The target is a type II toxin-antitoxin system RelE/ParE family toxin from Phyllobacteriaceae.

Target sequence: MKTSLSPAALADLAEILKLLATESPSAARGFRERFRNVRTLLANYPAVGRQTDDPSLRCVNPGRYPYLVFFEVVGTQVVIMRIMHGARDPRSMPATPS

Starting minibinder: MKKEFKKLVKKIEKALKKLEKKGKGKRVQPLVYAFDFLKEIAKEYEDNEADMKIFISLLEFFLEKLEKALKKQ

Structure prediction before any mutation:
């Protein structure tokens, strides 16, 4: 499967790269490497991660990394919808009553 | 937008070379990693004008940081 980034995810990535440009070299290298690994993982195993409260949206936390990657499977493609900086667990976010 | 992107990349590369000559390369090492990653990702989206605007804005941010570093000391 191919992976791509939505416009929102590209904007998220741009903000992350702004932060990393002023942090340690290890933080910047670590993000690049782990993001590449996530894209490969999703391309090969799009059923990984956990379902969010949005049934079309899944989330993966690549190891002990502080970024959460939210994605959807659209046809034969995986679309990364958001990349959130921080250790926010989707289960701790306010959810729509259902 | 490819022309503007390439122009900014060249400006950033020139600024990085100047910083290395002044012995300041380590001060901007995190930016170099972020810049290299930006270049890698941007290749996948170079035909989309809205995506290229995001990348150009980020390159302008990088260049501003490098120019400030060149003026310090």
């Amino acid at each position: 499967m191919k992976t791509s980034l939505s416009p929102a995810a590209l904007a998220d990535l741009a903000e992350i790269l702004k932060l990393l440009a002023t942090e340690s070299p290890s933080a910047a290298r670590g993000f690049r490497e782990r993001f590449r690994n996530v894209r490969t993982l999703l391309a090969n195993y799009p059923a990984v991660g956990r379902q969010t409260d949005d049934p079309s949206l899944r989330c993966v936390n690549p190891g002990r990394y502080p970024y959460l990657v939210f994605f959807e499977v659209v046809g034969t493609q995986v679309v990364i919808m958001r990349i959130m900086h921080g250790a926010r667990d989707p289960r701790s976010m306010p959810a729509t009553p259902s | 937008m490819k022309k503007e992107f390439k122009k900014l990349v060249k400006k950033i590369e020139k600024a990085l070379k100047k910083l290395e000559k002044k012995g300041k390369g380590k001060r901007v090492q995190p930016l170099v990693y972020a810049f290299d990653f930006l270049k890698e990702i941007a290749k996948e989206y170079e035909d989309n004008e809205a995506d290229m605007k995001i990348f150009i804005s980020l390159l302008e941010f990088f260049l501003e940081k490098l120019e400030k570093a060149l003026k310090k000391q």

No experiment supports these structures or binding outcomes; all are computed predictions.

A34M+F55L comes out ahead of the starting design in the prediction. On binder helix 2, A34 reaches only target A21, whereas methionine extends to target L17, L20 and A28 as well. On helix 3, L55 keeps phenylalanine's contact with target L10. Binder Y33 also gains contact with target R32, while binder F37 loses target F31. Filling a nonpolar patch with methionine plausibly helps, though neither substitution is tested alone. This mutant becomes the template, the best design so far, on which each new mutant is built and judged.

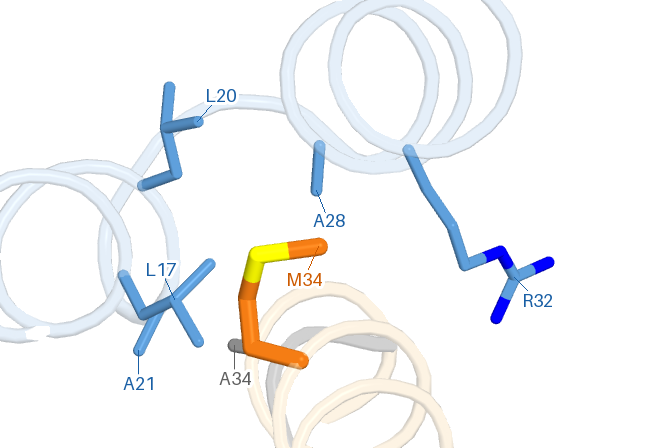
A34M beside target L17, L20, A21 and A28, with the old side chain gray, the new one orange and target residues blue. The close-ups each come from a single predicted structure, whose polar contacts are dashed; some don't hold up in repeat predictions, and the text doesn't count them.

P30W+L58W is strongly disfavored by the calculation. In the template, P30 sits against target A21 and the E23 to P25 stretch, and L58 lies across target A14, L17 and K18. The mutant cannot be placed reliably on the target. Tryptophan may be too bulky at either site.

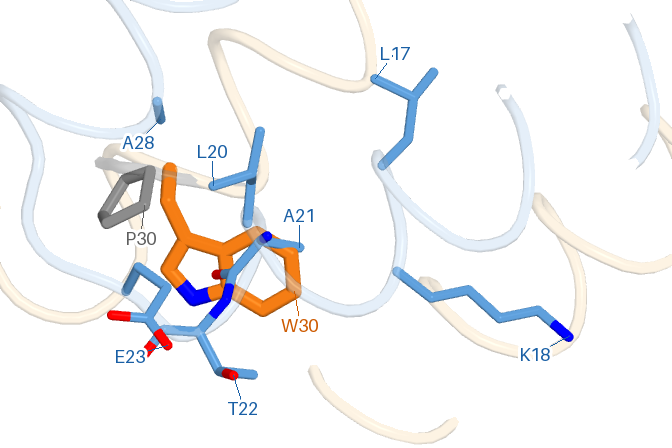
P30W overlaid on the template's pose, near target L20, A21, T22 and E23.

P30M+Y33T ranks far lower than the template. Methionine retains target A21 and P25 but gives up E23 and S24. Tyrosine covers target P25, A28, R29 and R32, hydrogen bonding with both arginines, while threonine only grazes those two. Binder L31 also loses its backbone hydrogen bond to target A21. These losses apparently outweigh new packing elsewhere.

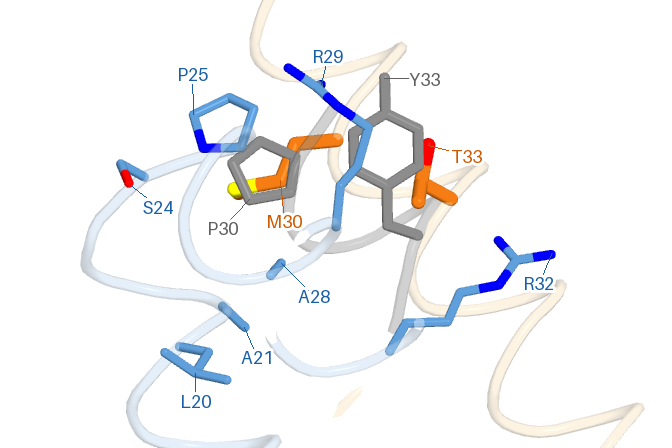
P30M+Y33T with target A21, S24, P25, R29 and R32.

For L31A+E40D, predicted affinity is much lower. Leucine rests on target A21, and their backbones share a hydrogen bond; alanine hardly reaches it. The shorter acid at binder position 40 trades a salt bridge with target R36 for one with R32. Either change could be responsible.

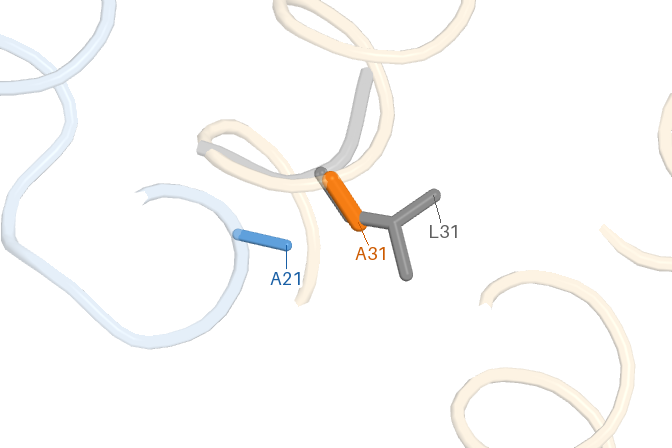
L31A next to target A21.

The predicted effect of F61K is strongly negative. On binder helix 3, F61 lies against target K18, and the mutant has no dependable bound structure. An aromatic ring can cover a lysine's hydrocarbon stem, so the likely cost is lost packing, perhaps compounded by repulsion between the lysines.

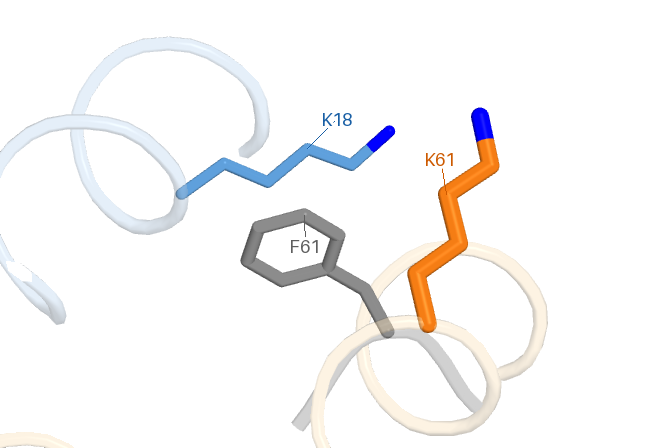
F61K overlaid on the template's pose, beside target K18.

L58K+F62W comes out far behind in the prediction. Binder L58 normally covers target A14, L17 and K18, and binder F62 meets target A21, but the mutant finds no convincing placement. Burying a charge or crowding in a larger ring could each disrupt this largely nonpolar contact.

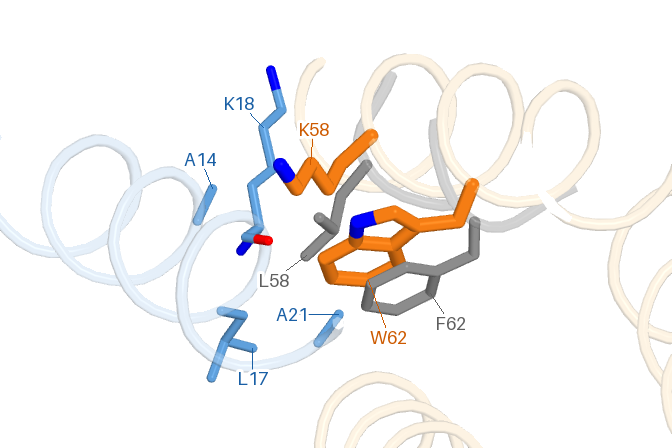
L58K+F62W overlaid on the template's pose, with target A14, L17, K18 and A21.

E44R ranks far lower. The glutamate on binder helix 2 forms a salt bridge with target R39, and arginine puts a positive charge beside that same residue. Since this substitution stands alone, turning attraction into repulsion is the natural explanation.

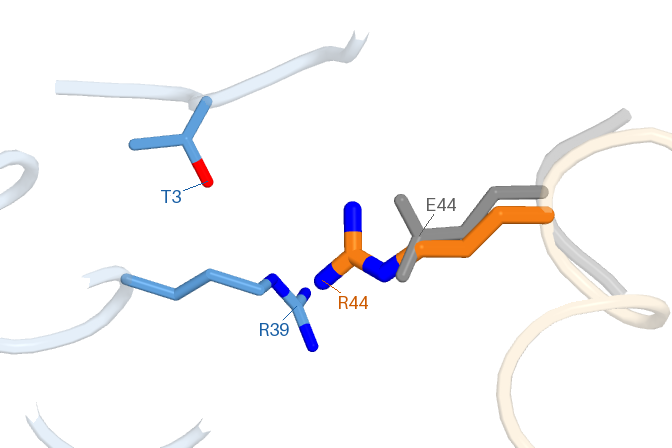
E44R with target T3 and R39.

The calculation strongly disfavors I41K+D51I. In the template, I41 touches target L13 and D51 touches target L10; the mutant's contacts are too uncertain to read. Lysine is plausibly a poor partner for leucine, but its effect cannot be separated from that of D51I.

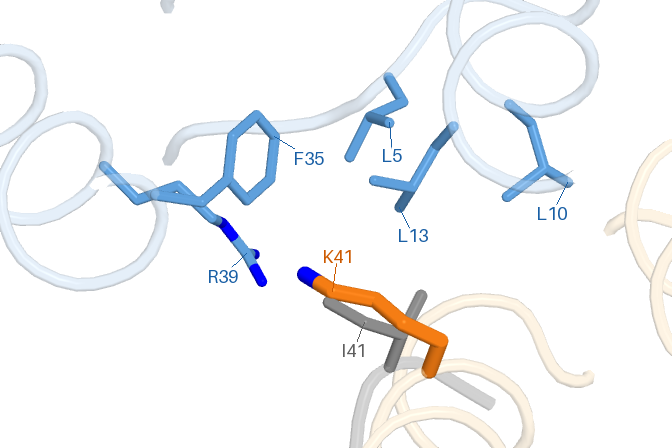
I41K overlaid on the template's pose, among target L5, L10, L13, F35 and R39.

With L31W+Y33Q, predicted affinity is lower. Tryptophan loses leucine's hold on target A21 and finds no lasting partner, while glutamine merely brushes target R29 and R32. Binder P30 also slips off target A21, E23 and S24. This end of helix 2 seems to loosen, despite new contacts from binder M34 and F37.

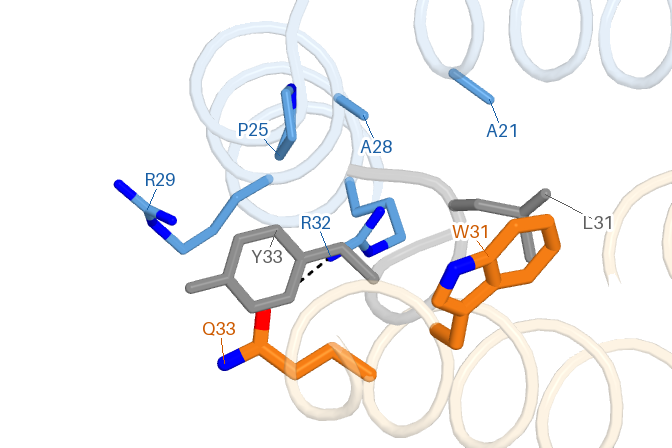
L31W+Y33Q with target A21, P25, R29 and R32.

Y33E+F37I has a large negative predicted effect. The template's F37 nestles among target L17, R32 and F35. In the mutant the binder sits differently, with I37 against target A14, L17 and K18, and E33 just reaching target K18 instead of the arginines. Removing both rings probably takes away packing that orients the helix.

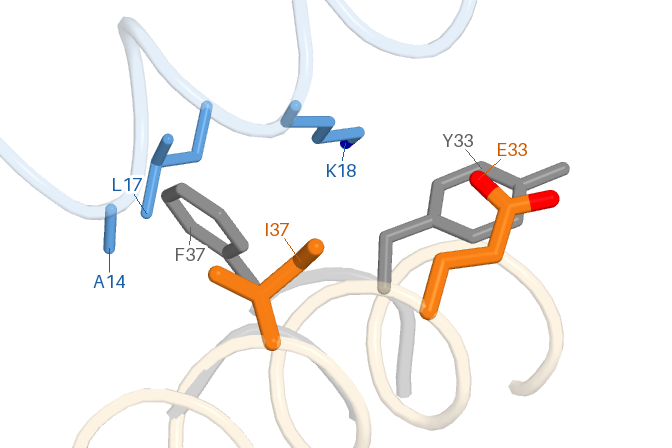
Y33E+F37I with target A14, L17 and K18, the old binder overlaid on the new pose.

F37D+E44Q falls far behind in the prediction. It replaces the ring facing target L17, R32 and F35 with a small acid, and neutralizes the salt-bridge partner of target R39. No trustworthy complex emerges, so we can only infer that lost packing, lost charge pairing or both are responsible.

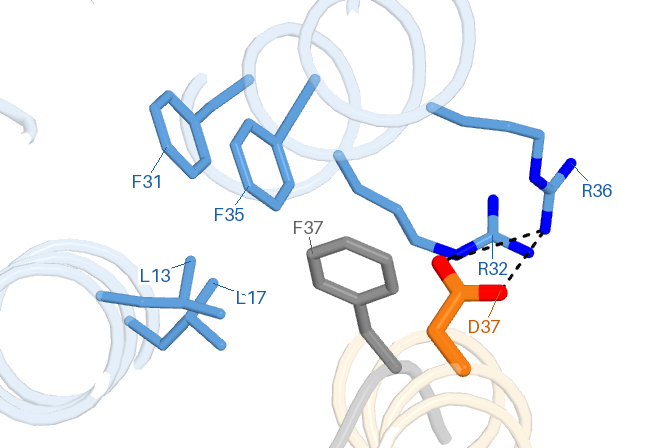
F37D with target L17, F31, R32 and F35.

D36P+L58I is heavily disfavored by the calculation. Binder D36 only skims target R32, and proline makes no stable contact. Isoleucine keeps target A14 and L17 but loses K18. Meanwhile binder P30 loses target E23 and S24, and binder L31 loses its backbone hydrogen bond. Proline lacks the amide hydrogen a helix relies on, so distortion of helix 2 is a reasonable suspect, although L58I may contribute.

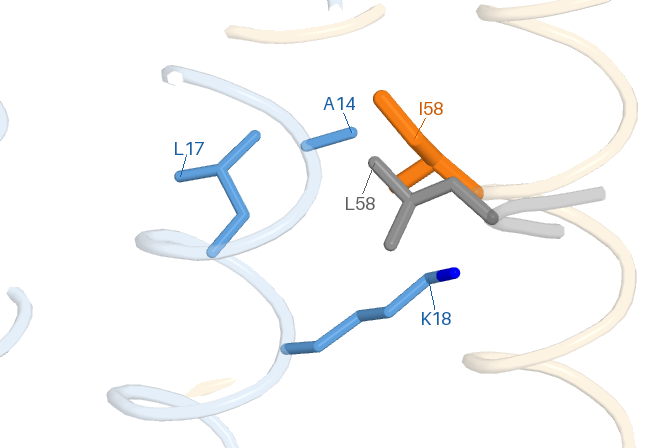
L58I against target A14, L17 and K18.

Predicted affinity is much lower for F61E. Glutamate might seem a natural partner for target K18, yet no reliable bound arrangement results. With both charges disfavored here, the ring's packing appears to matter more than charge matching.

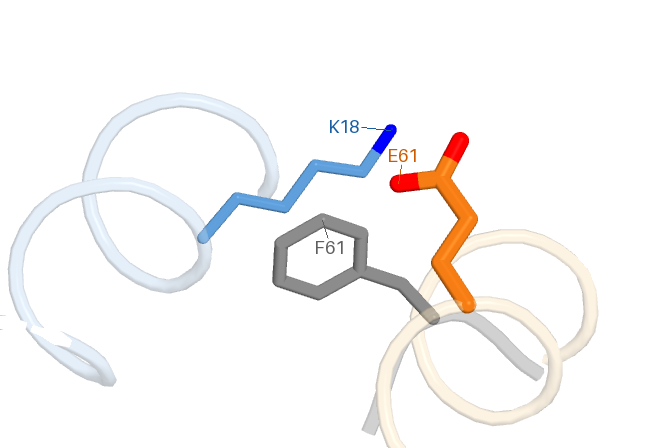
F61E overlaid on the template's pose, beside target K18.

D51H is favored by the calculation. On binder helix 3, aspartate touches only target L10. Histidine keeps that contact, adds target P7 and hydrogen bonds to the backbone of target L5. Binder A50 and I54 also reach target P7, although binder I41 loses target L13. A ring that can both pack and hydrogen bond seems to suit this junction of target strand and helix. D51H joins the template.

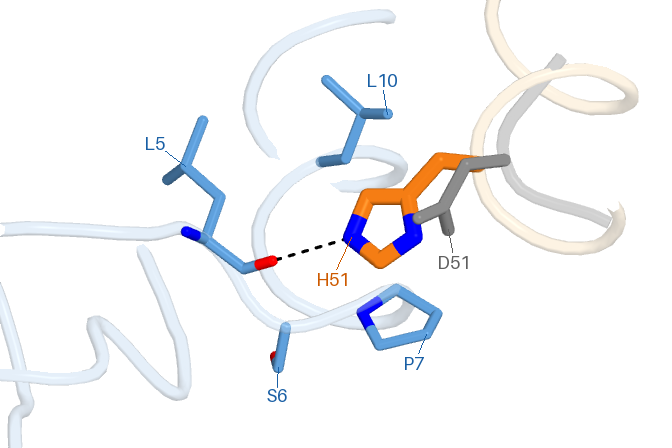
D51H with target L5, S6, P7 and L10.

Q29K+Y33I ranks higher than that template. Lysine keeps glutamine's contact with target P25 but brings a like charge near target R29. Isoleucine still covers target P25, A28 and R29, without tyrosine's hydrogen bonds or its contact with target R32. The contacts do not explain the gain, and neither substitution can be credited alone. Both enter the template.

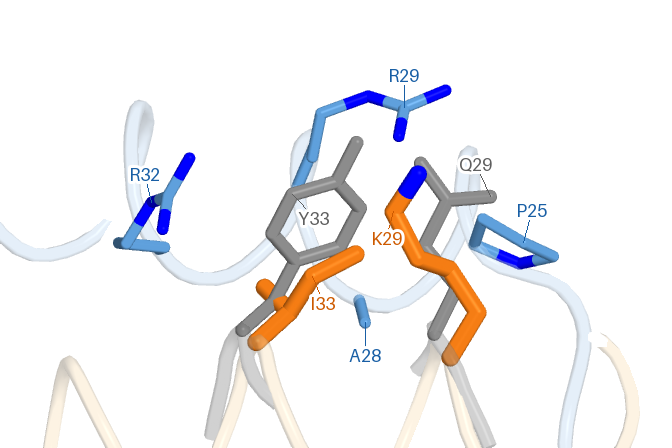
Q29K+Y33I with target P25, A28, R29 and R32.

L31Y+I33V comes out behind in the prediction. Tyrosine still touches target A21 but loses the backbone hydrogen bond, and the smaller valine retains target A28 and R29 while missing P25. Either loss may matter, and the template stays unchanged.

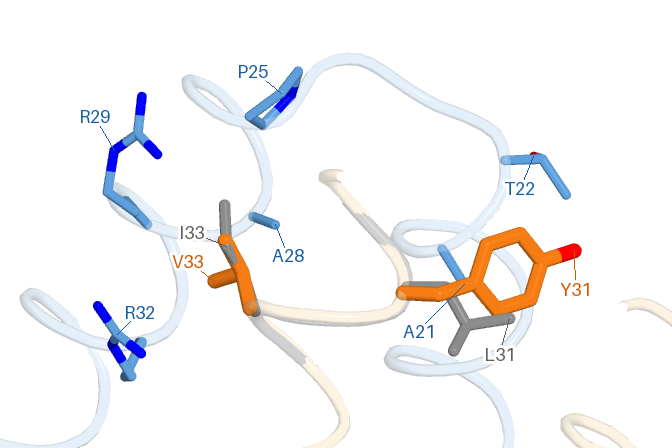
L31Y+I33V with target A21, P25, A28 and R29.

The best design overall carries Q29K+Y33I+A34M+D51H+F55L. It ranks far higher than the start, and its interface is predicted with confidence.

Final sequence: MKKEFKKLVKKIEKALKKLEKKGKGKRVKPLVIMFDFLKEIAKEYEDNEAHMKILISLLEFFLEKLEKALKKQ

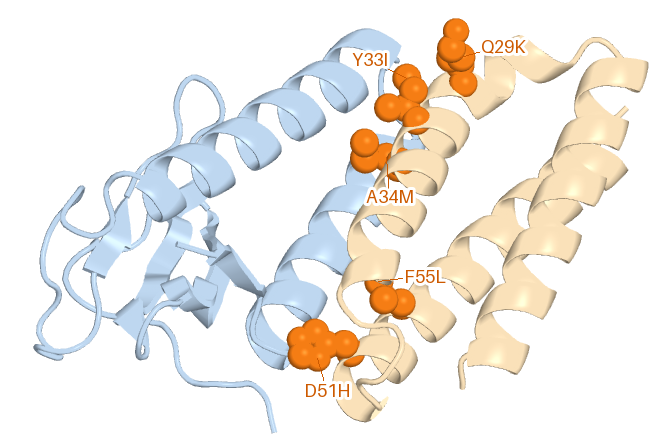
The whole final complex, with the target pale blue, the binder pale orange and side chains that differ from the start as orange spheres.

For this target, the predictions favor two binder helices that present a mostly nonpolar face. On helix 2, they favor compact P30 against the target's E23 to P25 stretch, and L31 with its backbone bonded to target A21, a bond lost in every mutant that replaces this leucine. Binder I33 and M34 supply medium-sized nonpolar side chains, reaching target P25 and L20 respectively, and F37 supplies a ring against target L17 and F35. Binder acids E40 and E44 pair with target R36 and R39.

On helix 3, the favored pattern is H51 bonding to the backbone of target L5, aliphatic I54 and L55 over target L10, L58 across target A14 to K18, and aromatic F61 and F62 on target K18 and A21. The evidence is cleanest for binder E44, H51 and F61, whose positions are varied alone; the rest comes from paired substitutions or modelled contacts.

The predictions argue against charges at the binder's nonpolar positions 37, 41, 58 and 61, a positive charge at 44, tryptophan at 30, 31, 58 or 62, small or polar replacements at 33, and proline in the middle of helix 2.